Scientist: The feature that catches my eye on this target is a loop tryptophan with a tyrosine and a methionine close by, an aromatic, greasy patch among more polar loops. What is the protein, and what is set against it?

Colleague: It is a YchJ-like middle NTF2-like domain-containing protein from Gammaproteobacteria, and the sequence may be only one domain of it. The binder is a nanobody. Everything we say about structure or binding is a computer prediction; no assay stands behind it.

Scientist: Here are the two chains, each numbered sequentially from its first residue, not by an antibody scheme.
Target sequence: MLKEVYCPCTQERLYHNCCQPYHNYTKRPNSAEQLMRSRYSAYALNLIDYIIKTWDPSTCPHFSTNKTHNTQWVKLIINRSWENKATHEAFVDFDAFYEQEGQMHRMHEISRFTKKDGGWLYLDGKVS
Starting nanobody: QVQLVESGGGSVQAGGSLRLSCAASGKTFSIYWMGWFRQAPGKEREGVAALTSSGSVTYYADSVKGRFTVSLDNAKNTVYLQMNSLKPEDTALYYCAASDHRGFIGLFTGAFKYWGQGTQVTVSA

Folding the sequences together gives this model.
Amino acid sequence: MLKEVYCPCTQERLYHNCCQPYHNYTKRPNSAEQLMRSRYSAYALNLIDYIIKTWDPSTCPHFSTNKTHNTQWVKLIINRSWENKATHEAFVDFDAFYEQEGQMHRMHEISRFTKKDGGWLYLDGKVS
Amino acid sequence: QVQLVESGGGSVQAGGSLRLSCAASGKTFSIYWMGWFRQAPGKEREGVAALTSSGSVTYYADSVKGRFTVSLDNAKNTVYLQMNSLKPEDTALYYCAASDHRGFIGLFTGAFKYWGQGTQVTVSA
Repeated sequence: MLKEVYCPCTQERLYHNCCQPYHNYTKRPNSAEQLMRSRYSAYALNLIDYIIKTWDPSTCPHFSTNKTHNTQWVKLIINRSWENKATHEAFVDFDAFYEQEGQMHRMHEISRFTKKDGGWLYLDGKVS
Repeated sequence: QVQLVESGGGSVQAGGSLRLSCAASGKTFSIYWMGWFRQAPGKEREGVAALTSSGSVTYYADSVKGRFTVSLDNAKNTVYLQMNSLKPEDTALYYCAASDHRGFIGLFTGAFKYWGQGTQVTVSA
């Protein structure tokens, strides 16, 4: 039975109507932004298989043991997204917020994505 | 091509403090993340803390939040782990690790390419 919970990526839409279809592989993200949101939600829910499967093999780390690491992601803000059609890449500029010691901290990343075999994959990013 | 050397391990009683150091040398300009992992006897290696080499992002495993602080001295290519309020459960071999991956990597062991030899921390009741 599915519990009524908000999706981590918006905190405004229920999970089953937001990222869950991507996480259970009944739908594929249609854009880099949609993929990025679904990966953020996967990190928040510790869905390691989804994170690995949506990572381009050329840049994906080797995962030997994927025990949870409880970073409490509490908010996501998408600042912009764009495509470089010459390179078949897309970018998403976002802020992700996590809680430590009762205080909110910001991680900024401009993530890079590529499209292969009709699907979007994460490549890498620039974190600041 | 990156060498990591840990120091500062030792024995303390519960409630005590230790500060671990990790000196990095070699091709350090390629390092984007540094972090600390630990391995208790009979357990798998687990992430403790990590930070970007710029120091802009830090994050911690839940088990150490509020007690451990990771920091960086760029002038010395040295990362530190300040461990306060130590518990017997913190007893482990502590490893310094580094990654050249340029996006968020969490505390996934496989995302870290370079490893030190480890320094033992023992916390007695």

Colleague: That tryptophan is the target's W73, with Y43 and M107 beside it. In the starting model the binder's F104, in CDR3, packs against all three. Nearby, the binder's F108 reaches the target's Y43, I48 and F63, while V57 in CDR2 lies on Y98 and M107. This start is the first incumbent.

Scientist: Take V57I in CDR2 with G110I in CDR3. Does this pair make the binder a better binder?

Colleague: No, a much worse one, by prediction. V57 packs on the target's Y98 and M107, and G110 shares a backbone-to-backbone hydrogen bond with H62. The variant yields no reliable pose, so its new contacts can't be read. Bulk replacing glycine at 110 may be part of the trouble, but the edits aren't separated. The start remains the incumbent.

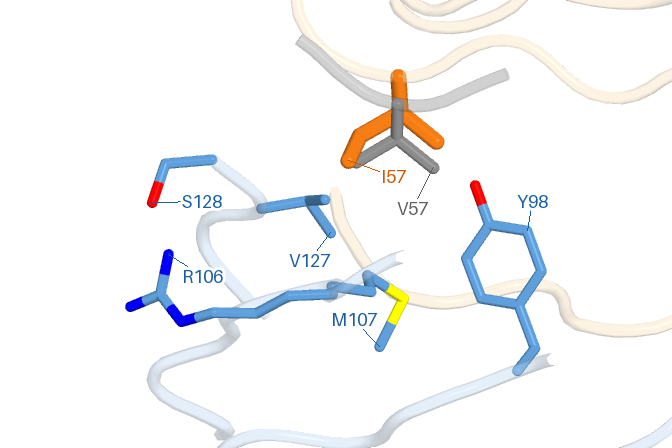
The V57I edit in close-up, old side chain gray, new one orange, with target residues Y98, R106, M107, V127 and S128 in blue. Here and below, any dashes link polar atoms that lie close in one sampled model; the discussion ignores those that don't recur across predictions.

Scientist: Next, Y59T in CDR2 and A111Y near the end of CDR3. Would you expect them to destabilise the binder–target complex?

Colleague: Yes, the complex is likely destabilised, and badly. Y59 only grazes the target's T71 and Q100, while A111 packs on P61. Again the model can't place the variant dependably. Threonine gives up an aromatic ring and tyrosine adds a large one, but nothing shows which matters. The incumbent stands.

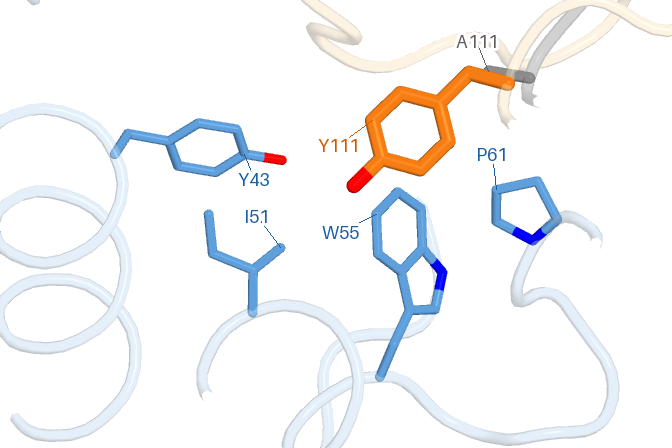
The A111Y edit in close-up, with target residues Y43, I51, W55 and P61.

Scientist: Then Y59W with H101Y, the latter early in CDR3. What happens to binding in this variant?

Colleague: It likely goes down, by a large margin. H101 packs on the target's W55 and D124, and Y59 has only its light touch on T71 and Q100. With no trustworthy pose for the variant, the contacts don't explain the drop. Both replacements are aromatic, so ring character alone evidently isn't enough. The incumbent is unchanged.

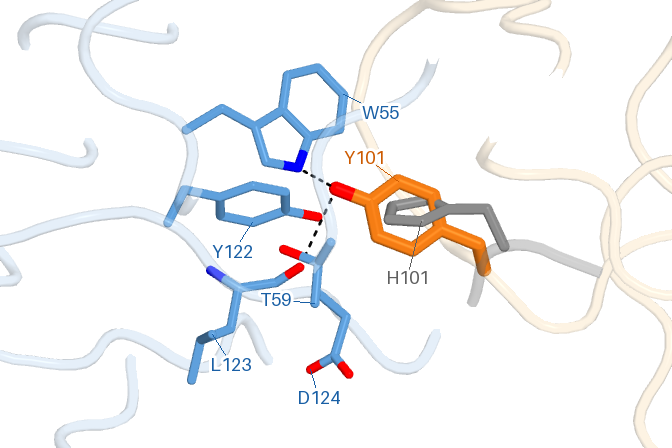
The H101Y edit in close-up, with target residues W55, T59, Y122, L123 and D124.

Scientist: If S56L and V57T, neighbours in CDR2, were made, would you call the result a stronger or weaker binder?

Colleague: Weaker, on the predictions, though this time there is a pose to read. S56 brushed the target's S128; L56 has no lasting contact. T57 gives up Y98, keeps M107, and adds V127 plus a hydrogen bond to the backbone of S128. Elsewhere, Y59 gains W73 and Y98, but L107 loses its backbone hydrogen bond to H69. A greasy leucine without a partner probably contributes little, yet the mixed contacts don't settle the matter. Neither edit is kept.

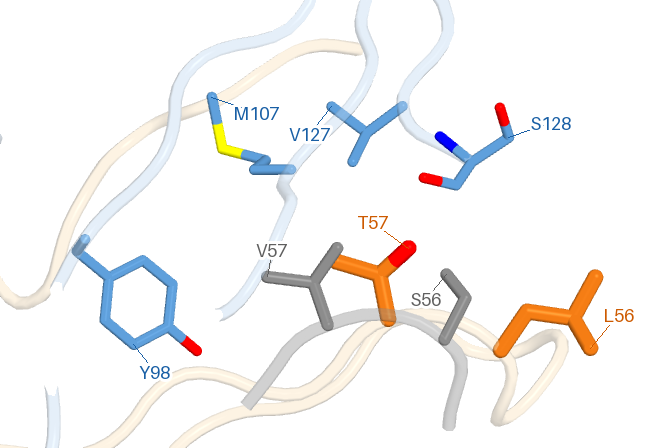
The S56L and V57T edits in close-up, with target residues Y98, M107, V127 and S128.

Scientist: I'm curious whether S56Y with G103Q, in CDR2 and CDR3, leaves the target bound more firmly than the incumbent does.

Colleague: No, far less firmly, as predicted. S56 sits lightly by the target's S128, and G103 lies close to E109, Y122, G125 and V127. The variant has no dependable pose. Glutamine is much larger than glycine, so crowding at 103 is a fair inference, but S56Y could share the blame. The incumbent holds.

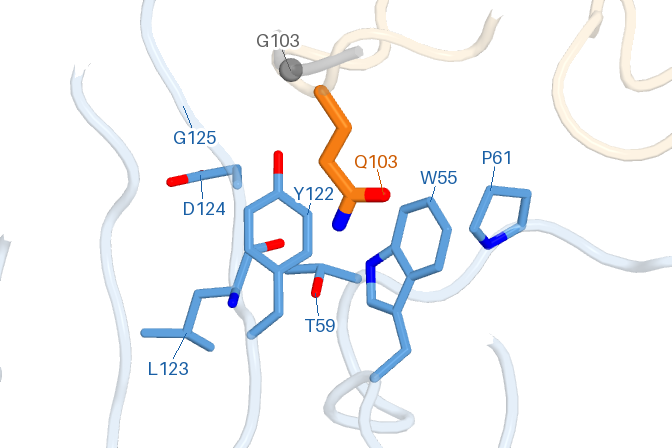
The G103Q edit laid onto the earlier design's pose, with target residues W55, T59, P61, Y122, L123, D124 and G125.

Scientist: Now Y32G in CDR1 and V57N in CDR2. Do they weaken or strengthen binding to the target?

Colleague: They strengthen it, and the predicted gain is large. Y32 had packed on the target's V127 and hydrogen-bonded to its backbone; G32 makes no steady contact. N57 still packs on M107, and now hydrogen-bonds to Y98 and to the backbone of R106. Polar asparagine can form such bonds where valine's side chain can't, which probably helps. How much Y32G contributes is unknown. Both edits carry forward into a new incumbent.

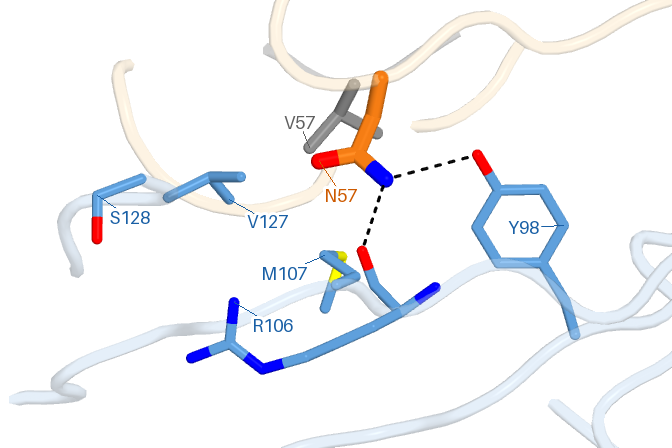
The V57N edit in close-up, with target residues Y98, R106, M107, V127 and S128.

Scientist: On that new incumbent, try F108G and G110I, both in CDR3. Does the pair make this binder a better binder?

Colleague: No, a much worse one is predicted. F108 packs on the target's Y43, I48, F63 and T68; G108 has no steady contact. I110 merely skims H62 and S64, and the whole pose shifts. Glycine has no side chain to cover that greasy patch, a likely part of the loss, though G110I came along with it. Both edits are dropped.

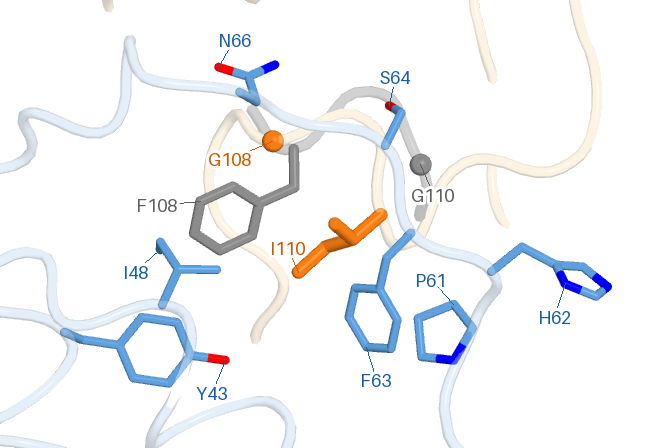
The F108G and G110I edits in close-up, with target residues Y43, I48, P61, H62, F63, S64 and N66.

Scientist: What about Y59E in CDR2 with L107Y in CDR3? Would you expect them to destabilise the complex?

Colleague: Yes, it is likely destabilised, severely. In the incumbent, Y59 packs on the target's T71 and Y98, and L107 on H69. No credible pose emerges for the variant. A charged glutamate is a poor stand-in for an aromatic ring beside Y98, I'd infer, but L107Y can't be cleared. The incumbent stays.

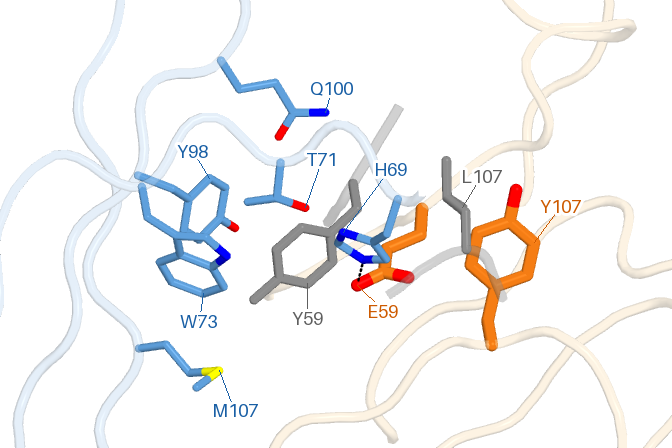
The Y59E and L107Y edits in close-up, with target residues H69, T71, W73, Y98, Q100 and M107.

Scientist: Consider Y59F with F104W, the second on that tryptophan patch. What happens to binding in this variant?

Colleague: It likely goes up, a clear gain. F59 keeps the target's T71 and Y98 and adds W73. W104 keeps Y43, W73, M107 and the backbone hydrogen bond to E109, and adds H69 and T71. Some contacts vanish, including L107 on H69. More aromatic surface around W73 plausibly helps, but the two edits can't be told apart. Both are adopted.

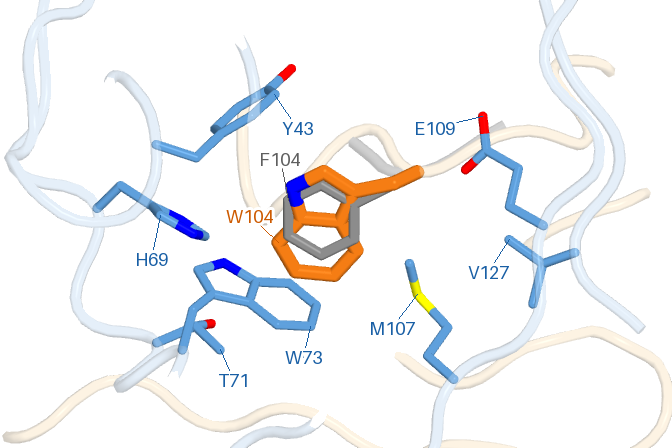
The F104W edit in close-up, with target residues Y43, H69, T71, W73, M107, E109 and V127.

Scientist: Then W104F, which restores the original residue, together with F108Y. If they were made, would you call the result a stronger or weaker binder?

Colleague: Stronger, by a clear predicted margin. F104 returns to the target's Y43, W73 and M107 and keeps its backbone hydrogen bond to E109, without W104's contacts to H69 and T71. Y108 still packs on I48 and F63 but no longer on Y43. Contacts are fewer, so they don't explain the improvement. Both edits carry forward, with F59 retained.

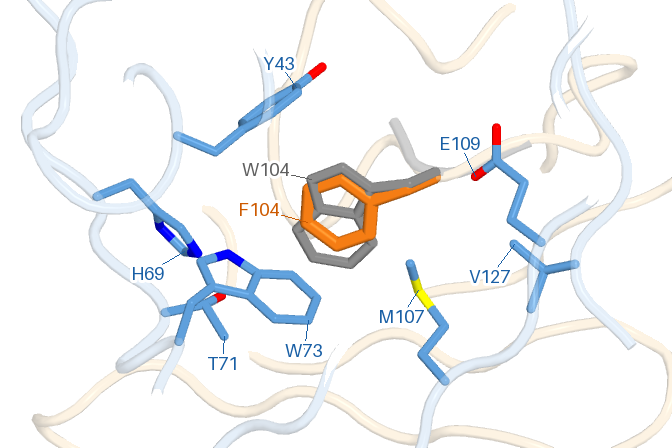
The W104F edit in close-up, with target residues Y43, H69, T71, W73, M107, E109 and V127.

Scientist: I'd value your view on N57V, a return to valine, alongside L107F. Does it leave the target bound more firmly than the incumbent does?

Colleague: No, less firmly, on the predictions. V57 packs on the target's Y98, M107 and V127 but loses the hydrogen bonds to Y98 and to the backbone of R106. F107 stays on H69, as L107 did. The lost polar contacts are a reasonable suspect, though L107F isn't excluded. The incumbent keeps N57 and L107.

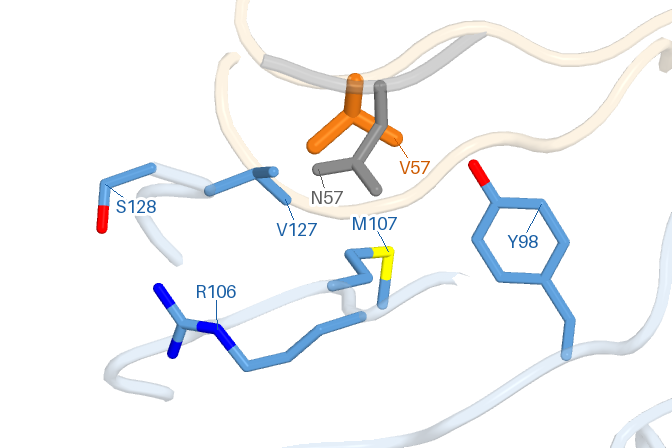
The N57V edit in close-up, with target residues Y98, R106, M107, V127 and S128.

Scientist: Does L107Q with G110M, both in CDR3, weaken or strengthen binding to the target?

Colleague: It weakens it, according to the models. Q107 swaps packing on the target's H69 for a hydrogen bond to it. M110 loses the backbone-to-backbone bond with H62 and just skirts H62 and S64. Elsewhere, R102 leaves K126 and Y108 leaves F63. The larger side chain at 110 may disturb the loop, but the edits remain entangled. Neither is kept.

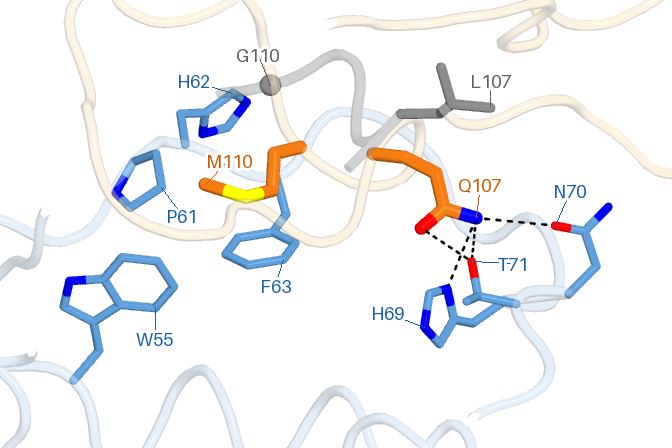
The L107Q and G110M edits in close-up, with target residues W55, P61, H62, F63, H69, N70 and T71.

Scientist: Staying in CDR3, do T109S and A111L make this binder a better binder?

Colleague: No, it's predicted to be about the same. S109 barely meets the target's N66, where T109 had no steady contact. L111 keeps P61 and adds W55, while H101 gains W55 and Y122. Against that, R102 loses K126 and Y108 loses F63. Gains and losses may roughly cancel. The incumbent remains as it was.

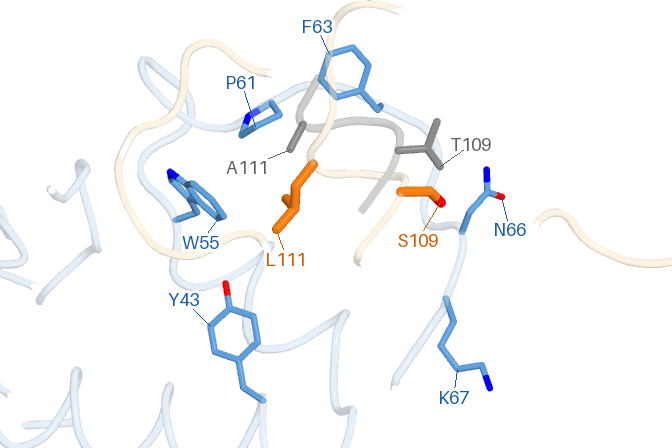
The T109S and A111L edits in close-up, with target residues Y43, W55, P61, F63, N66 and K67.

Scientist: And R102N with L107G? Would you expect that variant to destabilise the complex?

Colleague: Yes, the complex is likely destabilised. N102 keeps the backbone-to-backbone hydrogen bond with the target's V127 but loses R102's packing on K126. G107 only glances off N66 through H69, where L107 packed on H69. Two shorter side chains cover less of the target, a plausible reason, with the shares unknown. Both are rejected.

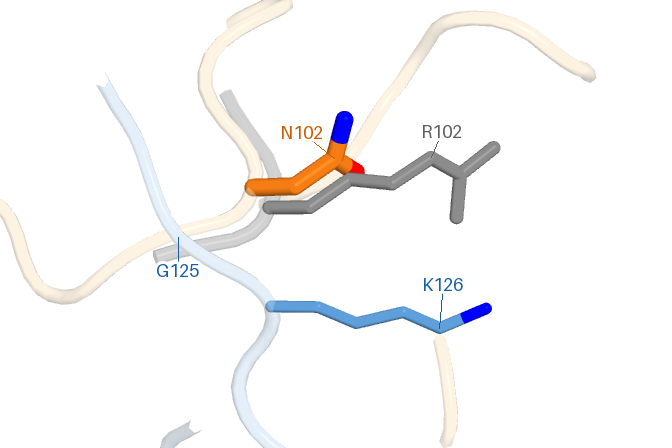
The R102N edit in close-up, with target residues G125 and K126.

Scientist: T58H in CDR2 and G103K in CDR3: what happens to binding in this variant?

Colleague: It likely goes down, steeply. H58 keeps the backbone hydrogen bonds to the target's Y98 and Q100. K103 keeps the backbone bond with G125, packs on E109, Y122 and G125, and even forms a salt bridge with E109. The contacts look richer, so they don't explain the fall; a strained fit for lysine in glycine's place is only a guess. The incumbent stands.

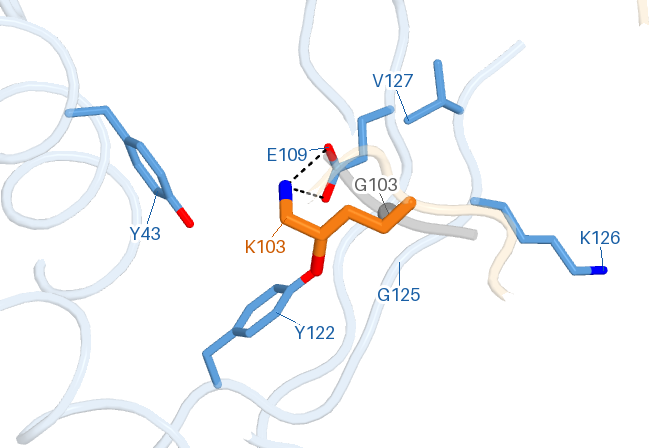
The G103K edit in close-up, with target residues Y43, E109, Y122, G125, K126 and V127.

Scientist: If G103S and F104L, adjacent in CDR3, were made, would you call the result a stronger or weaker binder?

Colleague: Much weaker, by prediction. S103 keeps the backbone bond with the target's G125 and adds a side-chain hydrogen bond to that residue's backbone. L104 still packs on Y43 and M107, but loses W73 and trades its backbone bond to E109 for one to Y43. Leucine has no aromatic ring to offer W73, a likely factor, though G103S is not ruled out. Neither edit is kept.

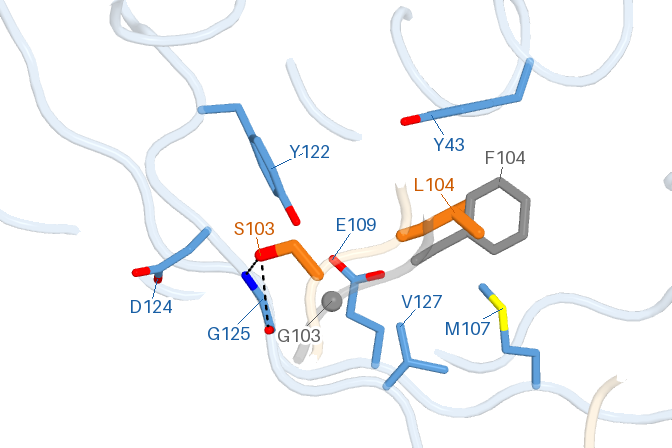
The G103S and F104L edits in close-up, with target residues Y43, M107, E109, Y122, D124, G125 and V127.

Scientist: So which design finishes as the best?

Colleague: The incumbent from the W104F and F108Y variant. It differs from the start by Y32G, V57N, Y59F and F108Y, and is predicted to bind far better than the start, with a confident modelled interface.
Final nanobody: QVQLVESGGGSVQAGGSLRLSCAASGKTFSIGWMGWFRQAPGKEREGVAALTSSGSNTFYADSVKGRFTVSLDNAKNTVYLQMNSLKPEDTALYYCAASDHRGFIGLYTGAFKYWGQGTQVTVSA

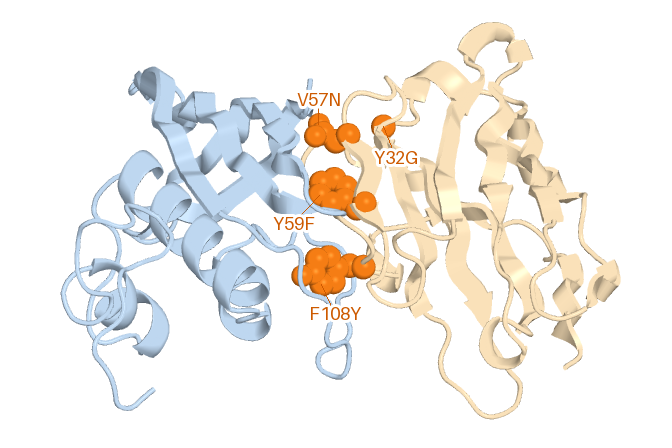
The whole final complex, target pale blue and binder pale orange, with the side chains that differ from the start as orange spheres.

Scientist: What, then, does this target want from a binder?

Colleague: The predictions favor an aromatic residue at 104, against the target's Y43, W73 and M107. Phenylalanine and tryptophan both appear in improved designs; leucine appears only in a much weaker one. At 108, they favor a ring over I48 and F63, with tyrosine in the best design and glycine in a failure.

Scientist: And in CDR2?

Colleague: Asparagine at 57, which can hydrogen-bond to Y98 and the backbone of R106 while touching M107. At 59, phenylalanine beside T71, W73 and Y98 is favored; threonine, tryptophan and glutamate all sat in failed pairs, so not just any ring will do.

Scientist: What should be avoided?

Colleague: Side chains at 103 and 110, where glycine lies against G125 and H62. Every replacement tried there came in a losing variant, even those that added contacts at 103, though always with a second edit. Leucine at 107, on H69, and arginine at 102, on K126, also look worth keeping, with the same doubt. Position 111, by P61, seems more forgiving: leucine came out level, though tyrosine was in a failed pair. The broader lesson is to match side chains to their surroundings rather than count contacts, because more contacts did not always mean stronger predicted binding.